# Shaping a nanobody against PhnH

The surface this nanobody covers is a largely hydrophobic patch of helices, bordered by polar and charged loops. It belongs to PhnH, a protein of the phosphonate C-P lyase system from Hyphomicrobiales. Every structure and binding outcome here is a computer prediction, not a measurement.

Target sequence: MNIASPPSLAPRPAPGTVHADAQAFRGLLRALSRPGEIVALAGRAEPACPLPPAVAAIAHCLLDFDTPVWLDAVFRVAAVRRYLELACAAPLAEEPGAASFALIGGVDAMPPLEAFRPGEPNDPDRSATLVLCVASLVGGSPVRLLGPGIKTSTTLSPEGLPAWFWPAWDRNSRSFPLGVDILVTDGACVVGLPRTTRRS

Starting nanobody: QVQLQESGGGLVQAGGSLRLSCAASGSTFNIFAMGWYRQAPGKQRELVAVIYRRFKYYADSVKGRFTISRDNAKNTVYLQMDSLRPEDTAVYYCNALVVGDGPEEYWGQGTQVTVSS

Modelled complex:
Amino acid sequence: MNIASPPSLAPRPAPGTVHADAQAFRGLLRALSRPGEIVALAGRAEPACPLPPAVAAIAHCLLDFDTPVWLDAVFRVAAVRRYLELACAAPLAEEPGAASFALIGGVDAMPPLEAFRPGEPNDPDRSATLVLCVASLVGGSPVRLLGPGIKTSTTLSPEGLPAWFWPAWDRNSRSFPLGVDILVTDGACVVGLPRTTRRS
Amino acid sequence: QVQLQESGGGLVQAGGSLRLSCAASGSTFNIFAMGWYRQAPGKQRELVAVIYRRFKYYADSVKGRFTISRDNAKNTVYLQMDSLRPEDTAVYYCNALVVGDGPEEYWGQGTQVTVSS
């Protein structure tokens, strides 16, 4: 089900750059509007891209000159900085608290969720969106999720998140309408965890 | 339970500008994303622009010419259309993605935009 487009019986045209970007953006909206559902993102076929394909797709869809990006130690390298500046026009944030967007390749050493912007009472949409790279979206310890976009409940079992992650997520969910939103990726697929999603 | 009402369409010369508005009413707290689609005669409806929180997406055919924006106080989304071309002629539809148990889409009735040479 396409969340950003009307229902259509016609197949989409064969991919070009234009159609791949639109498909990737609709995939992101699907992942965020159906939390816990694993969504394959249309990759970007760019030579020497320093980002995993799904991370690059997310960056192209969501970043611009108004979205400061914080990079963890894994991504804080010259090739990634140059790519984000040239391809996305995104400025870099020096601290998690100054970022609209965070790319986190080493989740074992990620900052606490509270280090990022939770938004403001008069503008919760100013919260940070975090992209967490994990080894796999399946095969880890299962968690049960509830909330908008989930009919009853769903199960997600990402591999590699730090032990403190889910307790921190519980606190983030309880801060609604404030809080961060999270995209978890294995490099090819993505799962959305908007701040409205709770662990049961 | 979201109603969408478009306004601002009309006839304009090539190179001109129009601003479309879409006012949302009803259960607007659950609106996840809003956007604009267009449909020219004999063609499929196509995505023009989407706003999701502060993030914006544009179809390549309109990048640099169209701007989507949102006024949360008025529950209204806008499409500023500059440097209009005859190929922009279409019925423009407002769309809202509303998330409850699962995503639901709501559509406005559409507003005609006609760009003459």

Residues are numbered sequentially along each chain, without an antibody numbering scheme. Each step makes one or more replacements in the baseline, the best design so far, and is compared with it.

## CDR3 and the edge of the site

The first step, E105K in CDR3, is expected to give a much weaker binder, so the baseline stays. The original glutamate lies against target I3 and hydrogen-bonds to the backbone of target A4. Lysine reverses the charge and cannot accept a hydrogen bond, which may matter, but the variant has no reliable modelled placement to confirm this.

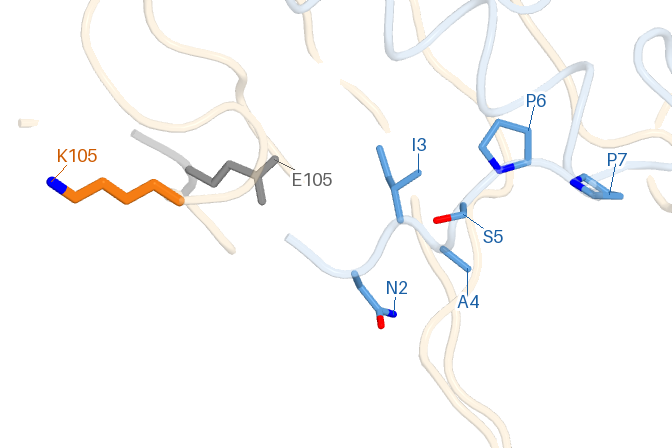
E105K beside target I3, A4 and S5, with the old side chain gray, the new one orange and target residues blue. Throughout, dashed lines are the polar contacts of just the one model drawn; the text counts only contacts that most of the models share.

With P103A, also in CDR3, the nanobody is expected to be a much stronger binder, and it becomes the baseline. Alanine keeps proline's contacts with target S33 and R34 and adds a backbone hydrogen bond to R34. The nanobody also repositions: its A33 meets target L29, while its F55 leaves target T67. Removing the proline ring frees a backbone NH and loosens the loop, which plausibly allows a better fit.

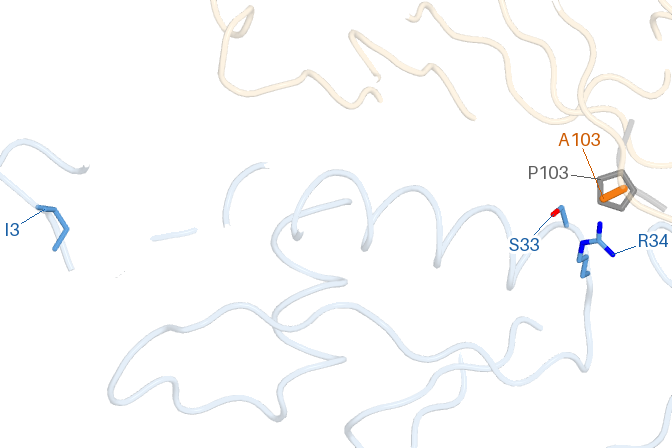
P103A with target S33 and R34.

## CDR2 and CDR3 around the helical patch

F55Y in CDR2 is expected to leave binding about the same and is not kept. Phenylalanine touches target L62 and F101, whereas tyrosine retains only L62. The added hydroxyl finds no partner and appears to offer nothing here.

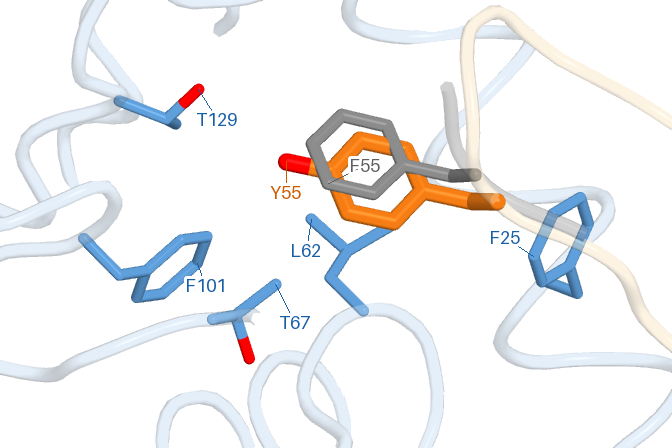
F55Y among target L62, T67 and F101.

Next, Y52H in CDR2 is expected to produce a weaker binder, leaving the baseline unchanged. Tyrosine spans target L29 and L32, but histidine reaches only L29. A smaller, more polar ring is probably a poorer cover for these leucines.

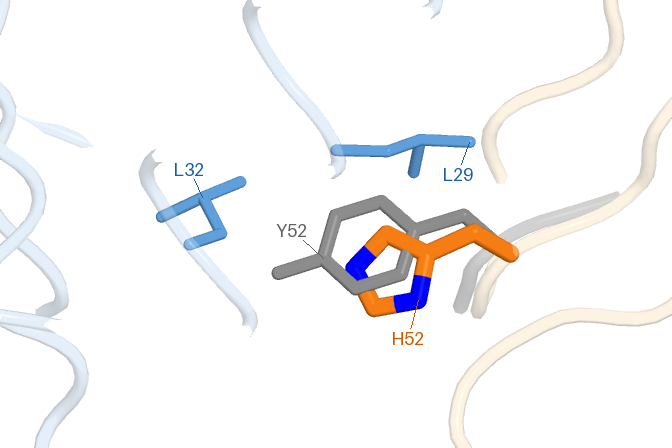
Y52H next to target L29 and L32.

The CDR3 pair V99T+G102F is also expected to be a weaker binder and is dropped. Valine rests against target S33 and P148; threonine, similar in shape but polar, loses P148. Position 102 only grazes target G149 as either glycine or phenylalanine. New hydrogen bonds from binder Y37, R53 and R54 to target R26, T129 and S100, respectively, evidently do not compensate. Either replacement could be responsible.

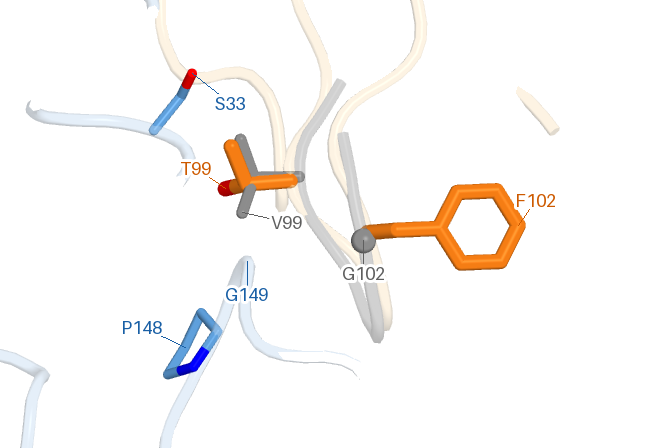
V99T+G102F near target S33, P148 and G149.

R54I+Y57F, both in CDR2, is expected to make a stronger binder and is carried forward. Isoleucine gives up arginine's hydrogen bond to the target D125 backbone and instead leans on target D125 and R126. Phenylalanine loses tyrosine's bond to the target A22 backbone, but keeps contact with target D21, A22 and F25 and adds C61.

Elsewhere, binder Y37 and R53 gain hydrogen bonds to target R26 and T129, and binder F55 regains target T67. Binder R53 loses its salt bridge to target D125, and binder A103 its side-on contact with target R34. Better nonpolar contact, or removing a positive charge near target R126, could explain the gain, though neither replacement is tested alone.

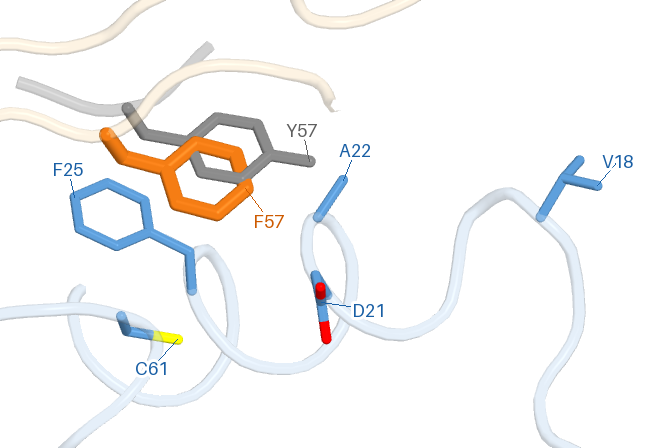
Y57F with target D21, A22, F25 and C61.

## CDR1 and the neighbouring CDR2 residues

A much weaker binder is expected from F32G+Y52N, which is discarded. In the baseline, CDR1's F32 covers target L32 and S33, and binder Y52 covers target L29 and L32. Removing both rings probably strips too much hydrophobic surface, although the variant cannot be positioned with enough confidence to read its contacts.

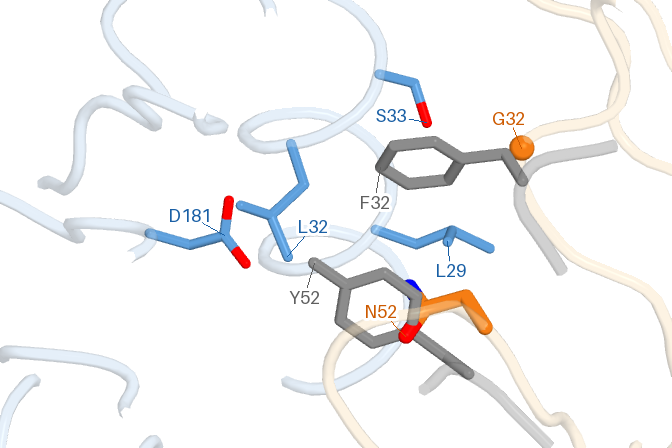
F32G+Y52N near target L29, L32 and S33.

F32L alone is expected to yield a stronger binder and becomes the baseline. Leucine touches the same target residues as phenylalanine, L32 and S33, so the contacts do not explain the gain. A smaller side chain that remains hydrophobic may simply fit more comfortably.

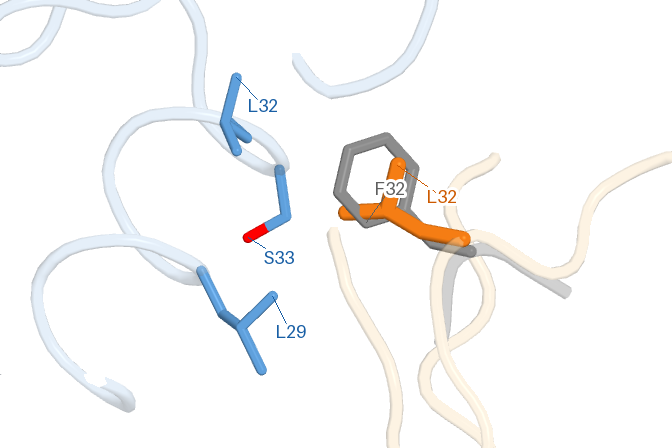
F32L beside target L29, L32 and S33.

For K56R in CDR2, the expectation is an equally good binder, and the baseline stands. Both side chains are positive and only brush target C61, consistent with a peripheral position.

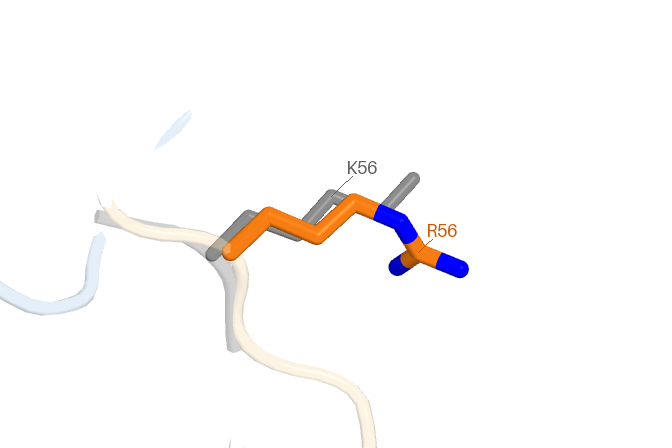
K56R, with no target residue near enough to be drawn.

## The polar rim and the loop beneath CDR3

The step R53K+G100R+G102E is expected to give a stronger binder and is adopted. In CDR2, lysine preserves most of arginine's network: contact with target D125, hydrogen bonds to target S127 and T129, and a salt bridge to target D181. It loses the bond to the D125 backbone and remains near the positive target R195.

In CDR3, R100 keeps glycine's backbone hydrogen bond to target G149, and binder D101 gains one to the same residue. E102, like glycine, skims target G149, and now K151 too. Firmer backbone pairing and favorable charge near K151 may help, but no single replacement can take the credit.

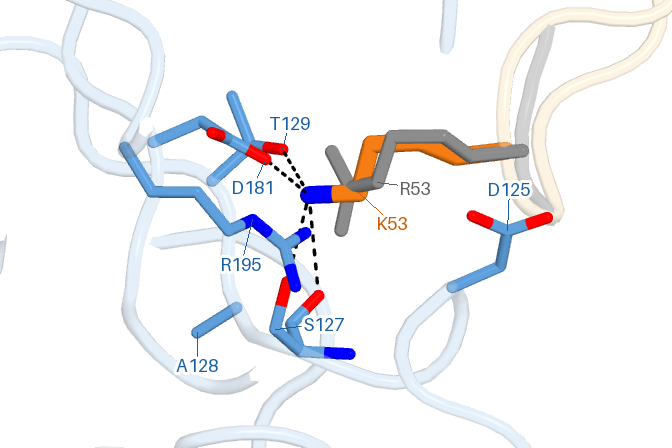
R53K among target D125, S127, T129, D181 and R195.

L32Y+L97P+R100Y is expected to be a much weaker binder and is set aside. CDR1's position 32 leaves target L32 and S33, with tyrosine only glancing against target R195 and T196. In CDR3, leucine 97 lay on target L29 and S33, whereas proline scarcely reaches L29. Y100 loses the backbone bond to target G149, and binder D101 loses its bonds to target G149 and I150.

Binder F57 also leaves target A22, while binder N72 gains a hydrogen bond to target D125. Proline may distort CDR3, and tyrosine may be too bulky at 32, but these effects cannot be separated.

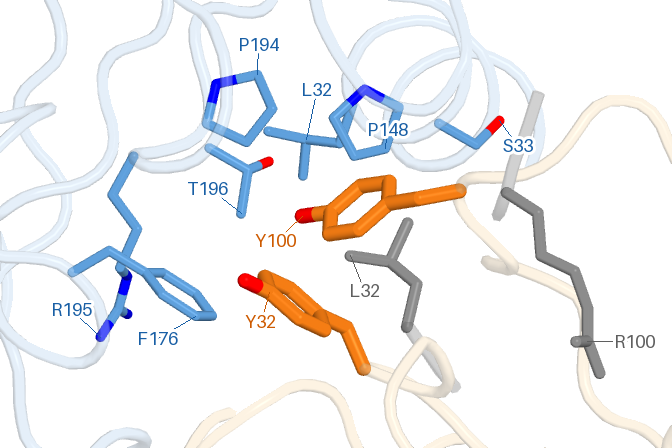
L32Y and R100Y with target L32, S33, P148, R195 and T196.

## The central leucines and surrounding loops

With Y52T, a much weaker binder is expected, and the baseline holds. Threonine hardly reaches target L29 and loses target L32. The nanobody settles differently, bringing its I54 onto target L32 and its F55 onto target F25. Meanwhile, binder A33 leaves target L29 and binder K53 loses its bonds to target S127. The large ring at 52 thus seems to help seat its neighbours.

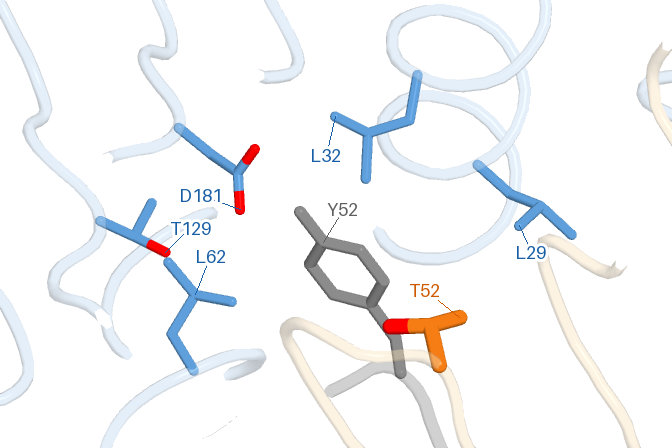
Y52T with target L29, L32 and L62.

F29S+N30G+R100Y is expected to bind about as well as the baseline and is not retained. CDR1 positions 29 and 30 make no persistent target contact before or after. Tyrosine 100 keeps the backbone bond to target G149, an interaction that needs no particular side chain. This suggests that L32Y, L97P or their combination drove the earlier loss involving R100Y.

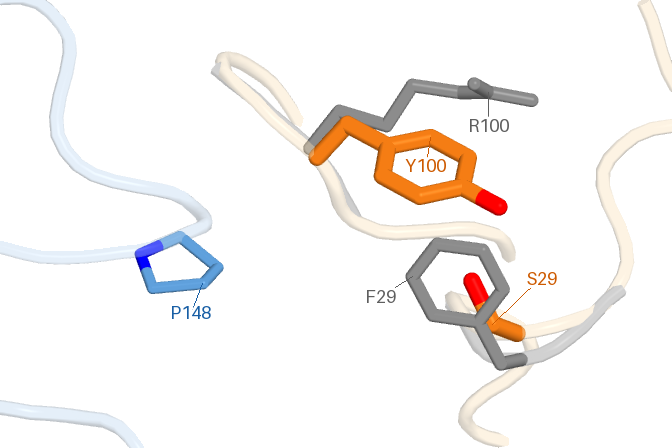
R100Y and F29S, with target P148.

Y52H+I54R+E105D is expected to result in a much weaker binder and is rejected. This time histidine keeps both of tyrosine's partners, target L29 and L32, though it may cover them less well. Arginine 54 retains isoleucine's contact with target R126 and adds D125, but puts positive charge near target R117 and R126, a likely penalty. Position 105 has no lasting contact as either acid, and binder D101 loses its backbone bond to target G149. How the loss divides among the replacements is unknown.

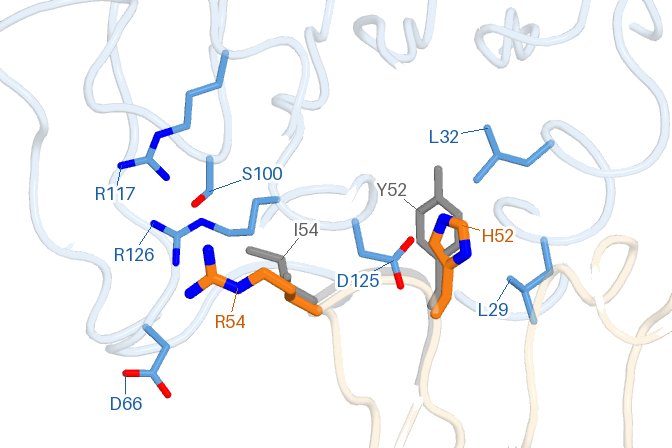
I54R and Y52H with target L29, L32, R117, D125 and R126.

The CDR2 combination Y52F+F55G+F57M is expected to be a much weaker binder, so the baseline remains. Phenylalanine 52 keeps target L29 and L32 and adds F25 and L62. However, glycine 55 abandons the ring's contacts with target T67, F101 and T129, and only skirts C61 and L62. Methionine 57 holds target A22 and F25 but loses D21 and C61.

As the nanobody moves, its A33, I54 and L97 lose target L29, R126 and S33, respectively. The missing rings at 55 and 57 are plausible causes, and the effect of Y52F alone stays unknown.

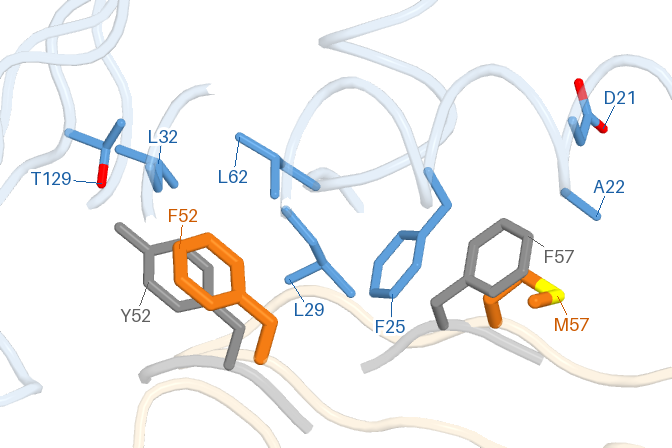
Y52F and F57M with target D21, A22, F25, L29, L32 and L62.

## The resulting interface

The best design carries F32L+R53K+R54I+Y57F+G100R+G102E+P103A. It is expected to be a much stronger binder than the starting nanobody, and its interface is modelled with confidence.

Final nanobody: QVQLQESGGGLVQAGGSLRLSCAASGSTFNILAMGWYRQAPGKQRELVAVIYKIFKFYADSVKGRFTISRDNAKNTVYLQMDSLRPEDTAVYYCNALVVRDEAEEYWGQGTQVTVSS

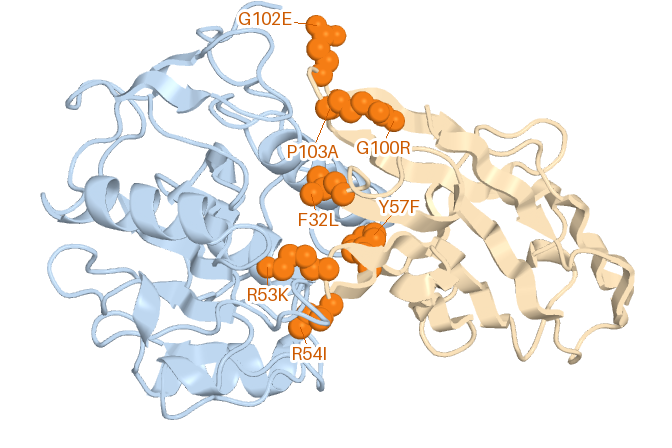
The whole final complex, with the target pale blue, the binder pale orange and side chains that differ from the start as orange spheres.

## What this target wants

The predictions favor broad hydrophobic cover of the helical patch. Binder Y52 spans target L29 and L32, binder F55 meets target L62 and F101, and binder F57 lies over target A22, F25 and C61. Around these rings, leucine is preferred to phenylalanine at binder position 32, and binder V50, L97 and V99 supply further nonpolar contact.

At the rim, the favored design has a positive residue at 53 facing target D181 and an uncharged one at 54 beside target R126. CDR3 pairs with target G149 and I150 through the backbone of positions 100 and 101, and does better with alanine than proline at 103. Positions 29, 30 and 56 appear tolerant of the replacements tried.

The predictions argue against small or more polar substitutes for Y52, and against lysine at 105, at least in the starting design. On the less certain evidence of combined replacements, they also discourage glycine or tyrosine at 32, arginine at 54, proline at 97, threonine at 99 and removing the rings at 55 and 57.